User: The target is a HipA N-terminal subdomain 1 domain-containing protein from Alphaproteobacteria: MHRRELLTTTANPDARHDYLVELSGEPAPGTRLTLRYVPDRLIAKPDGFAAYLASAPTDGTLEGLALSTLDDVNNELVPRWAEVTAERSSPVPHRVLVEDRQPNWDNPHLFSRMKRI

The starting design is a 70-residue minibinder: NLASRASPKNRKSLRRIVRAVRRLRKGSSRAELVEYAMDYAKRFFGGLIPDEVLRAVIEELNEEFEAADQ

Predicted complex (target, then binder):
Amino acid sequence: MHRRELLTTTANPDARHDYLVELSGEPAPGTRLTLRYVPDRLIAKPDGFAAYLASAPTDGTLEGLALSTLDDVNNELVPRWAEVTAERSSPVPHRVLVEDRQPNWDNPHLFSRMKRI
Amino acid sequence: NLASRASPKNRKSLRRIVRAVRRLRKGSSRAELVEYAMDYAKRFFGGLIPDEVLRAVIEELNEEFEAADQ
């Protein structure tokens, strides 16, 4: 069983609207990981996301964590847009942001409002 | 063949879509799964990849998943 299968999903209640979902947590002490995405057909179950974070490998780079999380999100949620931010504060402040957008999707109104979340 | 006109990256994205559709619409006919996947794929690739190429890839991927299920 692949770790990404812990990202359990349910159907998007309304695929006609673009809306932002944010889920966050600590995969390891001192590491924060934040997923923001715009669903198409699937939304992540919060308990599945929590289990996915709890199973995170402890021996990789912050860059690797962010990139592998984005890939797993793309495989399991197939969203219109997704962004993963991974952060550590020690030994120095260290932040990795990765994103992916489907080729034919754009929503400038939603993007202009993302600062408010 | 038409399916070969999709890049490896686009085929990977379409595989993700077909897999998701098969889970969402478990028990549906092949024709229903193809049309649902076409609706999903056109949201991502409409106007960028011709519909006939999308359909050819989607049909091929459904055959692959069906073969794997046996």

Where do they meet?

Reply: All structures and outcomes here are predicted, and none is measured. On the binder's first helix, Lys12 and Arg16 form salt bridges with target Asp71, Arg19 and Arg23 pair with target Glu76, and Leu24 rests against target Leu42. The second helix and following loop cover the target's Asp40, Arg41, Val78 and Gln102 to Asn104.

User: What happens with glutamate in place of Arg16, glutamate in place of Asp39 and isoleucine in place of Arg43?

Reply: This design greatly underperforms the start in silico and cannot be placed reliably. It removes the arginines that pair with target Asp71 and Asp40, a plausible cost, though the three effects cannot be separated.

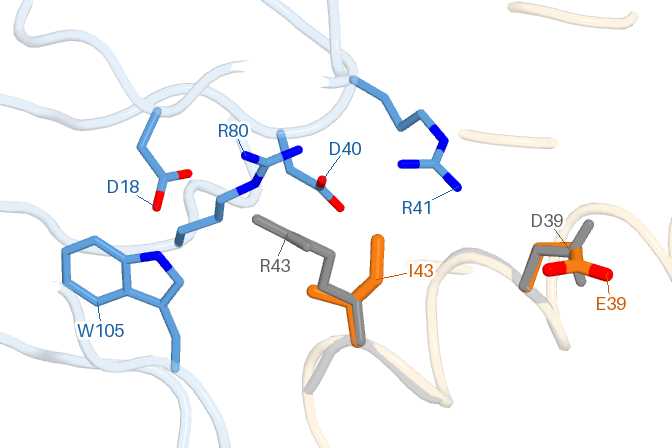
Isoleucine in place of Arg43 and glutamate in place of Asp39 are overlaid on the earlier pose, old side chains gray and new orange, with target residues including Asp40, Arg41 and Arg80 blue. These views use one predicted model apiece and draw its polar contacts as dashes; some don't hold up in repeat predictions, and the text doesn't count them.

User: And lysine in place of Leu24?

Reply: The calculation disfavors it, leaving the pose uncertain. A charged side chain probably suits the nonpolar contact with target Leu42 poorly.

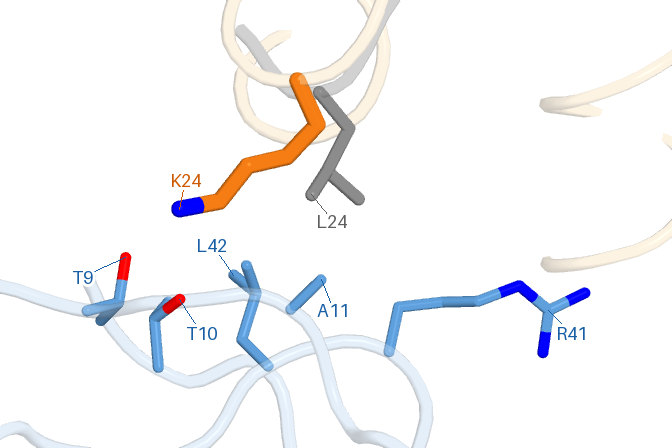
Lysine in place of Leu24 is overlaid on the earlier pose near target Ala11, Arg41 and Leu42.

User: What about leucine in place of Arg16?

Reply: A weaker binder is expected, with no dependable pose. Arginine lies against target Asn74 and Asn75, hydrogen-bonds to the latter and pairs with Asp71. Leucine's side chain can supply neither polar interaction.

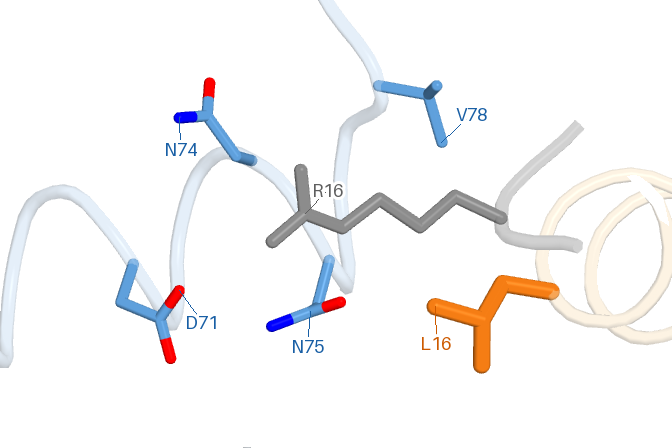
Leucine in place of Arg16 appears with target Asp71, Asn74 and Asn75.

User: Isoleucine in place of Phe45?

Reply: That is computed to be unfavorable, and the placement becomes unclear. The flat ring sits against target Pro103, a fit that branched isoleucine may not reproduce.

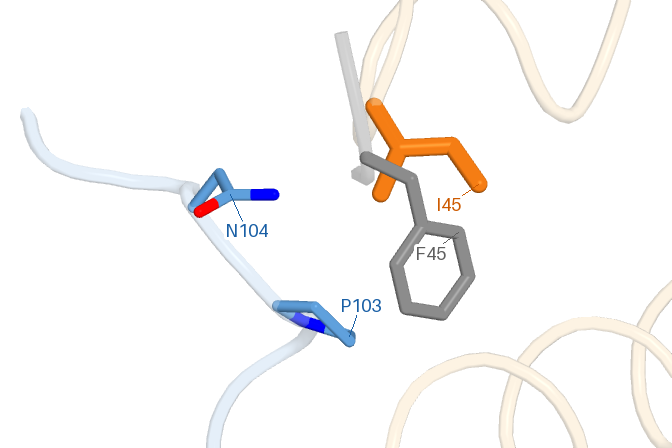
Isoleucine in place of Phe45 is shown with target Pro103 and Asn104.

User: How does arginine in place of Lys42 fare?

Reply: The prediction is essentially unchanged, so it is not kept. Both residues are positive and only graze target Asn104.

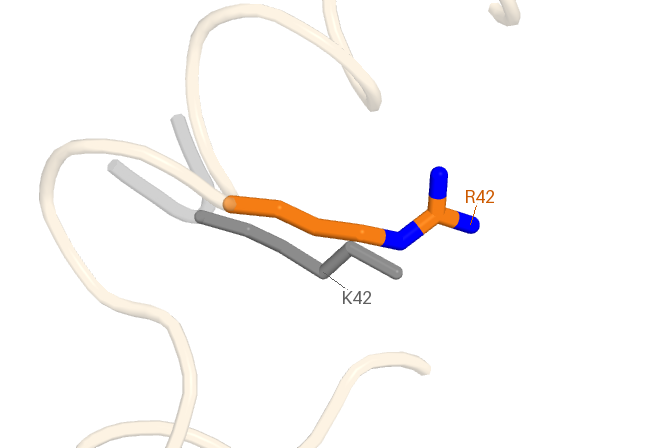
Arginine in place of Lys42 has no target residue near enough to draw.

User: Serine in place of Leu24?

Reply: It underperforms in silico, without a settled pose. Serine is probably too small and polar to replace leucine against target Leu42.

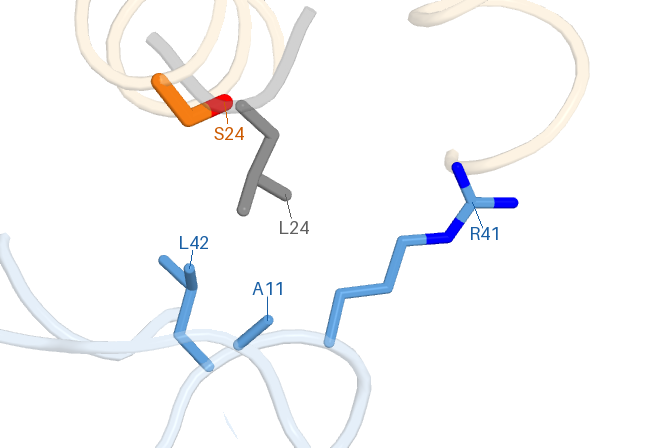
Serine in place of Leu24 appears with target Ala11, Arg41 and Leu42.

User: What does glutamate in place of Tyr40 do?

Reply: The calculation strongly disfavors it and finds no reliable arrangement. Tyrosine nestles against target Asp40, Arg41 and Val78 and hydrogen-bonds to the Val78 backbone. Glutamate gives up the ring and may be repelled by Asp40.

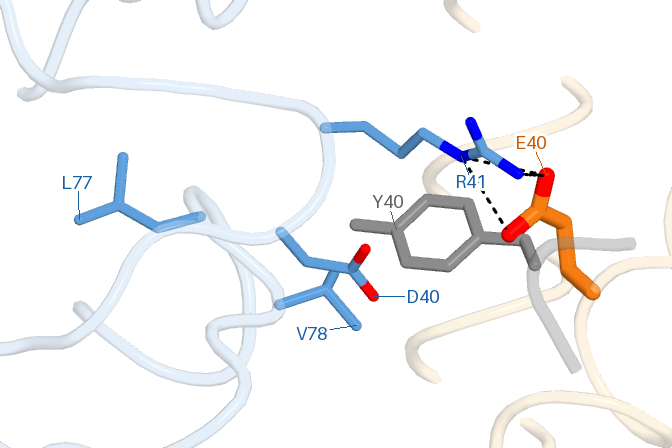
Glutamate in place of Tyr40 is shown with target Asp40, Arg41 and Val78.

User: And the opposite charge, arginine in place of Tyr40?

Reply: This too is expected to be a much weaker binder, its pose unresolved. Since both charges fare badly, the site likely prefers an uncharged ring. The starting design remains the parent, the best so far on which each new design is built.

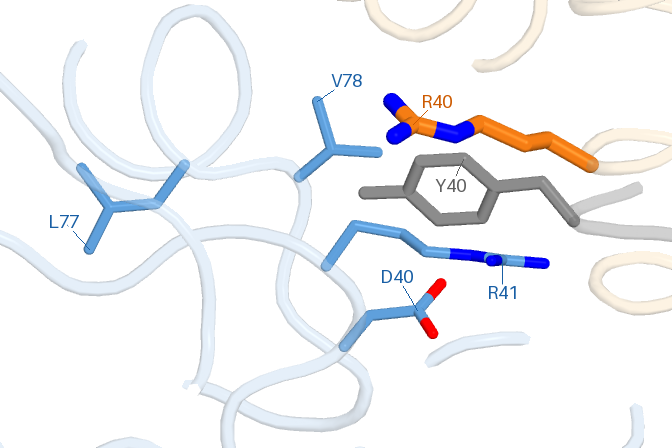
Arginine in place of Tyr40 appears with target Asp40, Arg41 and Val78.

User: Lysine in place of Arg23?

Reply: The modelled interface improves greatly, and this becomes the parent. Lysine keeps both the salt bridge to target Glu76 and the hydrogen bond to its backbone, so local contacts do not explain the gain. Adjustments elsewhere may contribute. Binder Asp39 now pairs with target Arg41, while binder Arg43 and Phe44 leave target Asp40 and gain contacts with Asn104 and Pro103, respectively. Binder Gly46 loses its hydrogen bond to Asn104.

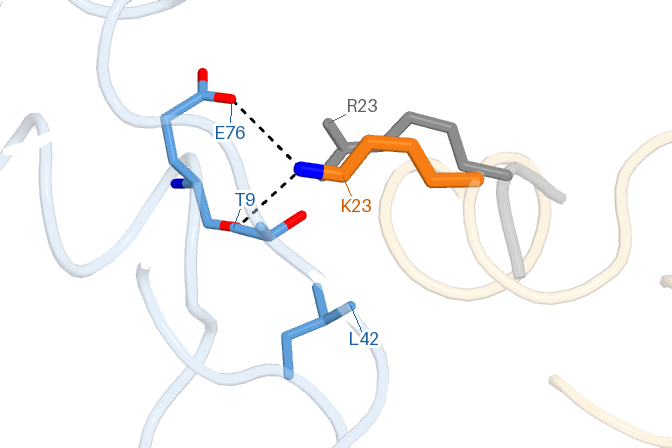
Lysine in place of Arg23 is shown with target Thr9, Leu42 and Glu76.

User: What about phenylalanine in place of Tyr40?

Reply: It outperforms the parent in silico and is carried forward. The ring still meets target Asp40, Arg41 and Val78, without the hydrogen bond. Perhaps that bond does not repay the cost of stripping water from tyrosine's hydroxyl.

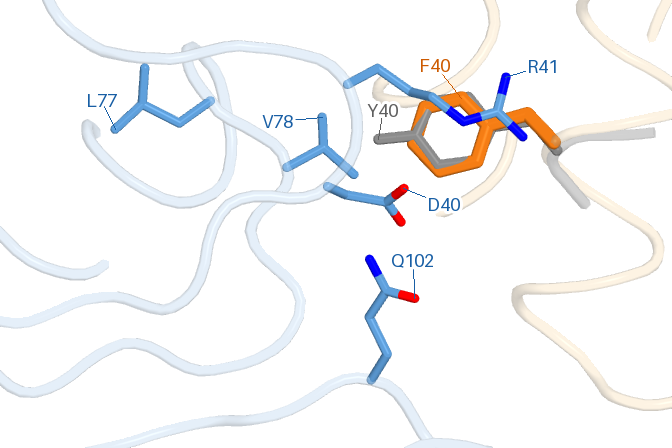
Phenylalanine in place of Tyr40 appears with target Asp40, Arg41 and Val78.

User: Aspartate in place of Asn10, with arginine in place of both Phe40 and Lys42?

Reply: The combination is computed to be highly unfavorable, with no trustworthy pose. Binder Asn10 and Lys42 have no steady target partners, so losing the ring is the likeliest cause, consistent with the earlier arginine at position 40.

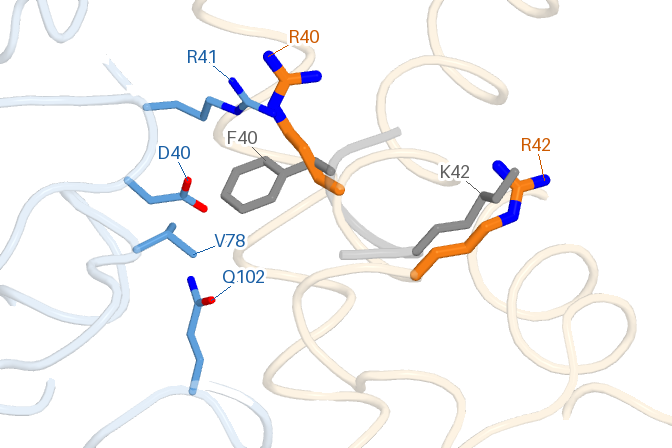
Arginines in place of Phe40 and Lys42 are shown with target Asp40, Arg41 and Val78.

User: Proline in place of Ile58?

Reply: The modelled interface deteriorates sharply. Neither residue makes lasting contact with the target, but proline may distort the binder's third helix. The pose shifts: despite some new contacts, binder Arg16 loses target Asn75, and binder Arg19 loses its salt bridge to target Glu5.

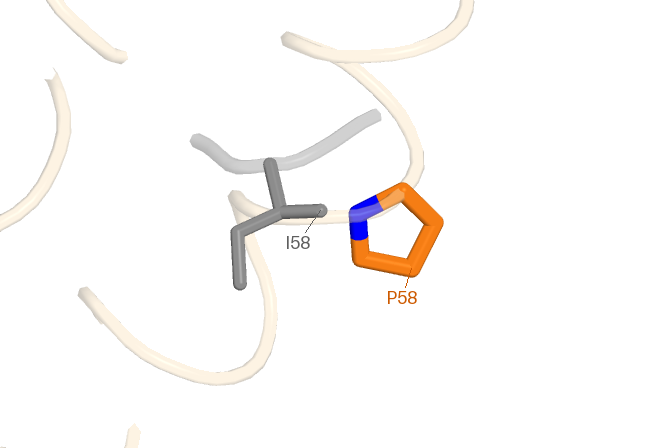
Proline in place of Ile58 is shown with the old binder overlaid on the new pose and no target residue nearby.

User: Methionine in place of Leu24?

Reply: Binding is predicted to weaken. In this parent, leucine touches target Ala11, Arg41 and Leu42, whereas methionine misses Ala11. Shape seems to matter here as well as nonpolar character.

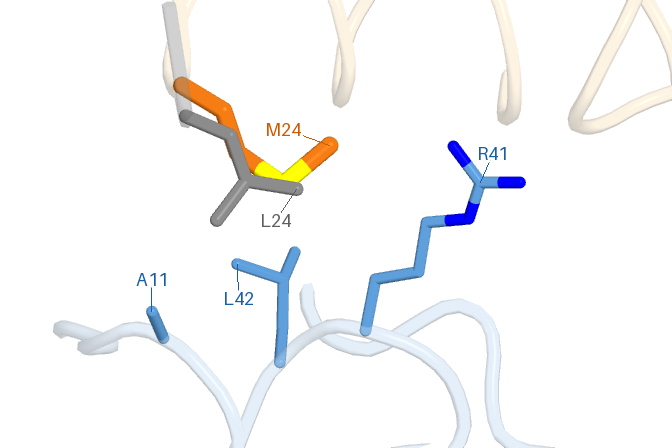
Methionine in place of Leu24 appears with target Ala11, Arg41 and Leu42.

User: What about isoleucine in place of Arg43 alone?

Reply: It underperforms badly in silico, and its placement is uncertain. Arginine sits near the like charge of target Arg41 and hydrogen-bonds through its backbone to Asn104. Those contacts do not readily explain the loss; a nonpolar, beta-branched residue may suit this polar stretch of helix poorly.

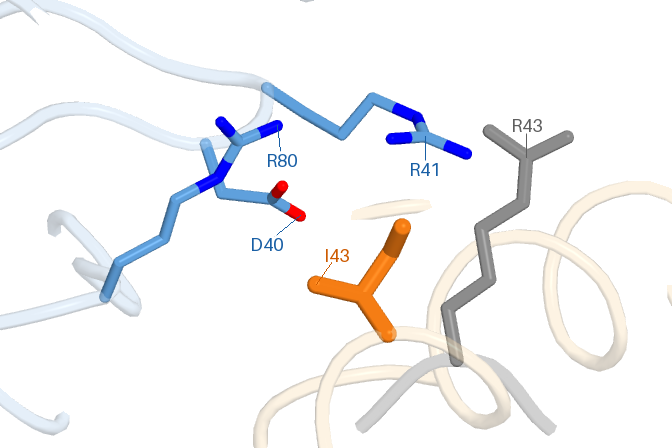
Isoleucine in place of Arg43 is shown with target Asp40, Arg41 and Arg80.

User: Leucine in place of Phe44?

Reply: A much weaker binder is expected, with no clear pose. Phenylalanine lies against target Gln102 and Pro103, and its ring may help position the backbone for its hydrogen bond with the Asn104 backbone.

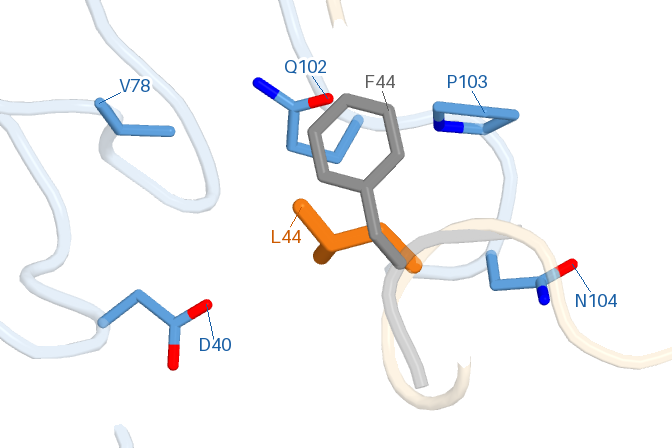
Leucine in place of Phe44 appears with target Gln102, Pro103 and Asn104.

User: Glutamate in place of Arg43, arginine in place of Leu48 and alanine in place of Glu63?

Reply: The calculation favors this design, which becomes the parent. Glu43 pairs with target Arg41 as binder Asp39 lets go, and keeps the backbone bond to target Asn104, although it lies near negative Asp40. Arg48 rests on target Pro103 and hydrogen-bonds to its backbone, where the parent's leucine has no stable contact. Position 63 stays off the interface. The new polar contacts plausibly help, but no substitution can be credited alone.

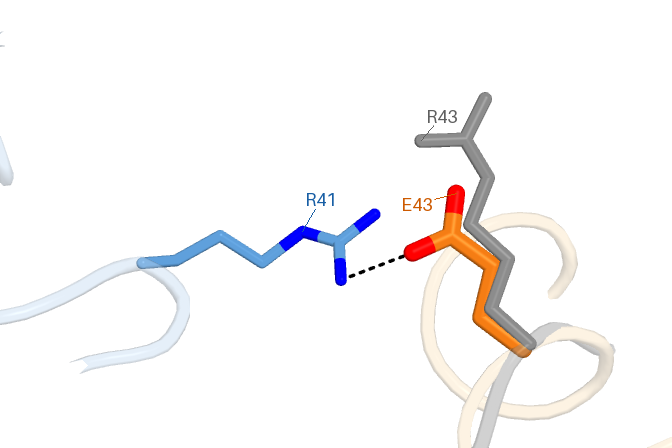
Glutamate in place of Arg43 is shown with target Arg41.

User: And tyrosine back in place of Phe40?

Reply: The modelled interface deteriorates. Binder residues 40 and 44 both lose contact with target Val78, suggesting that the hydroxyl disturbs the fit in this parent.

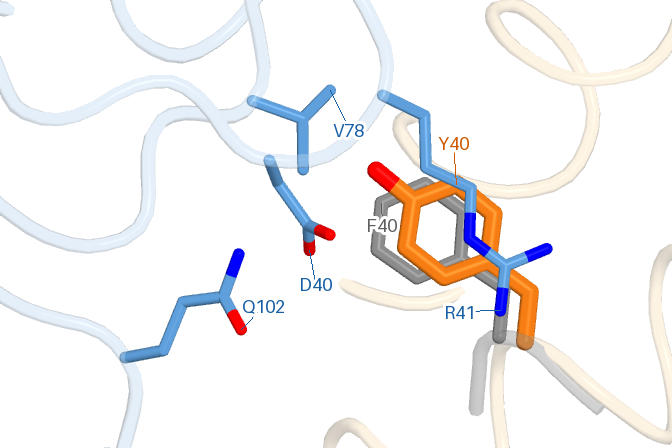
Tyrosine in place of Phe40 appears with target Asp40, Arg41 and Val78.

User: Tyrosine in place of Phe45?

Reply: It is computed to be about neutral, so Phe45 stays. Tyrosine leans on target Pro103, which phenylalanine now only brushes, without evident benefit.

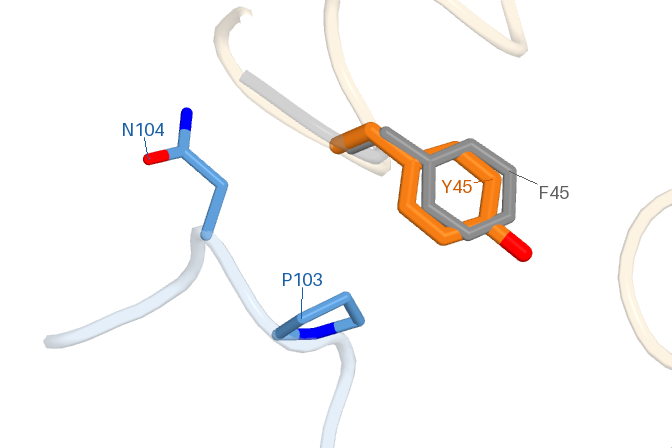
Tyrosine in place of Phe45 is shown with target Pro103 and Asn104.

User: Arginine in place of Lys12, glycine in place of Phe44 and leucine in place of Phe45?

Reply: The calculation heavily disfavors the set and yields no convincing pose. Glycine removes the ring that meets target Val78, Gln102 and Pro103, probably the main cost. Changing Phe45, or the lysine paired with target Asp71, may also matter.

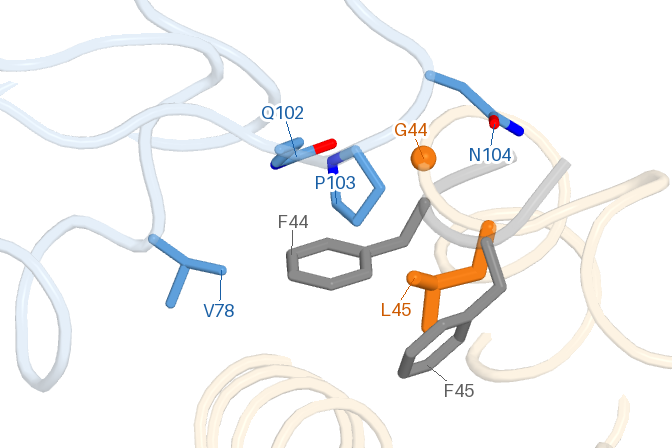
Glycine in place of Phe44 and leucine in place of Phe45 appear with target Val78, Gln102, Pro103 and Asn104.

User: Which design comes out best, and what does this target want?

Reply: The best design is: NLASRASPKNRKSLRRIVRAVRKLRKGSSRAELVEYAMDFAKEFFGGRIPDEVLRAVIEELNAEFEAADQ

It carries Lys23, Phe40, Glu43, Arg48 and Ala63, and far outperforms the start in silico, with a confidently modelled interface.

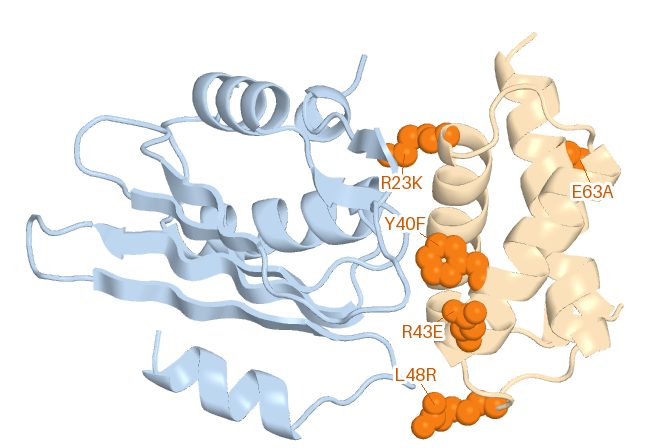
The final complex shows the target pale blue, the binder pale orange and side chains that differ from the start as orange spheres.

On the binder's first helix, the predictions favor positive residues facing the target's acidic ones: Lys12 and Arg16 toward Asp71, Arg19 toward Glu5 and Glu76, and lysine rather than arginine at 23 toward Glu76. Leucine at 24 suits target Ala11 and Leu42 better than lysine, serine or methionine does.

On the second helix, they favor phenylalanine at 40 and 44, around target Val78, and an aromatic ring at 45. Glu43 facing target Arg41 and loop residue Arg48 facing target Pro103 are favored as a set with Ala63. The predictions argue against leucine at 16, charge or a hydroxyl at 40, isoleucine at 43, losing the rings at 44 and 45, and proline within the third helix, even away from the target.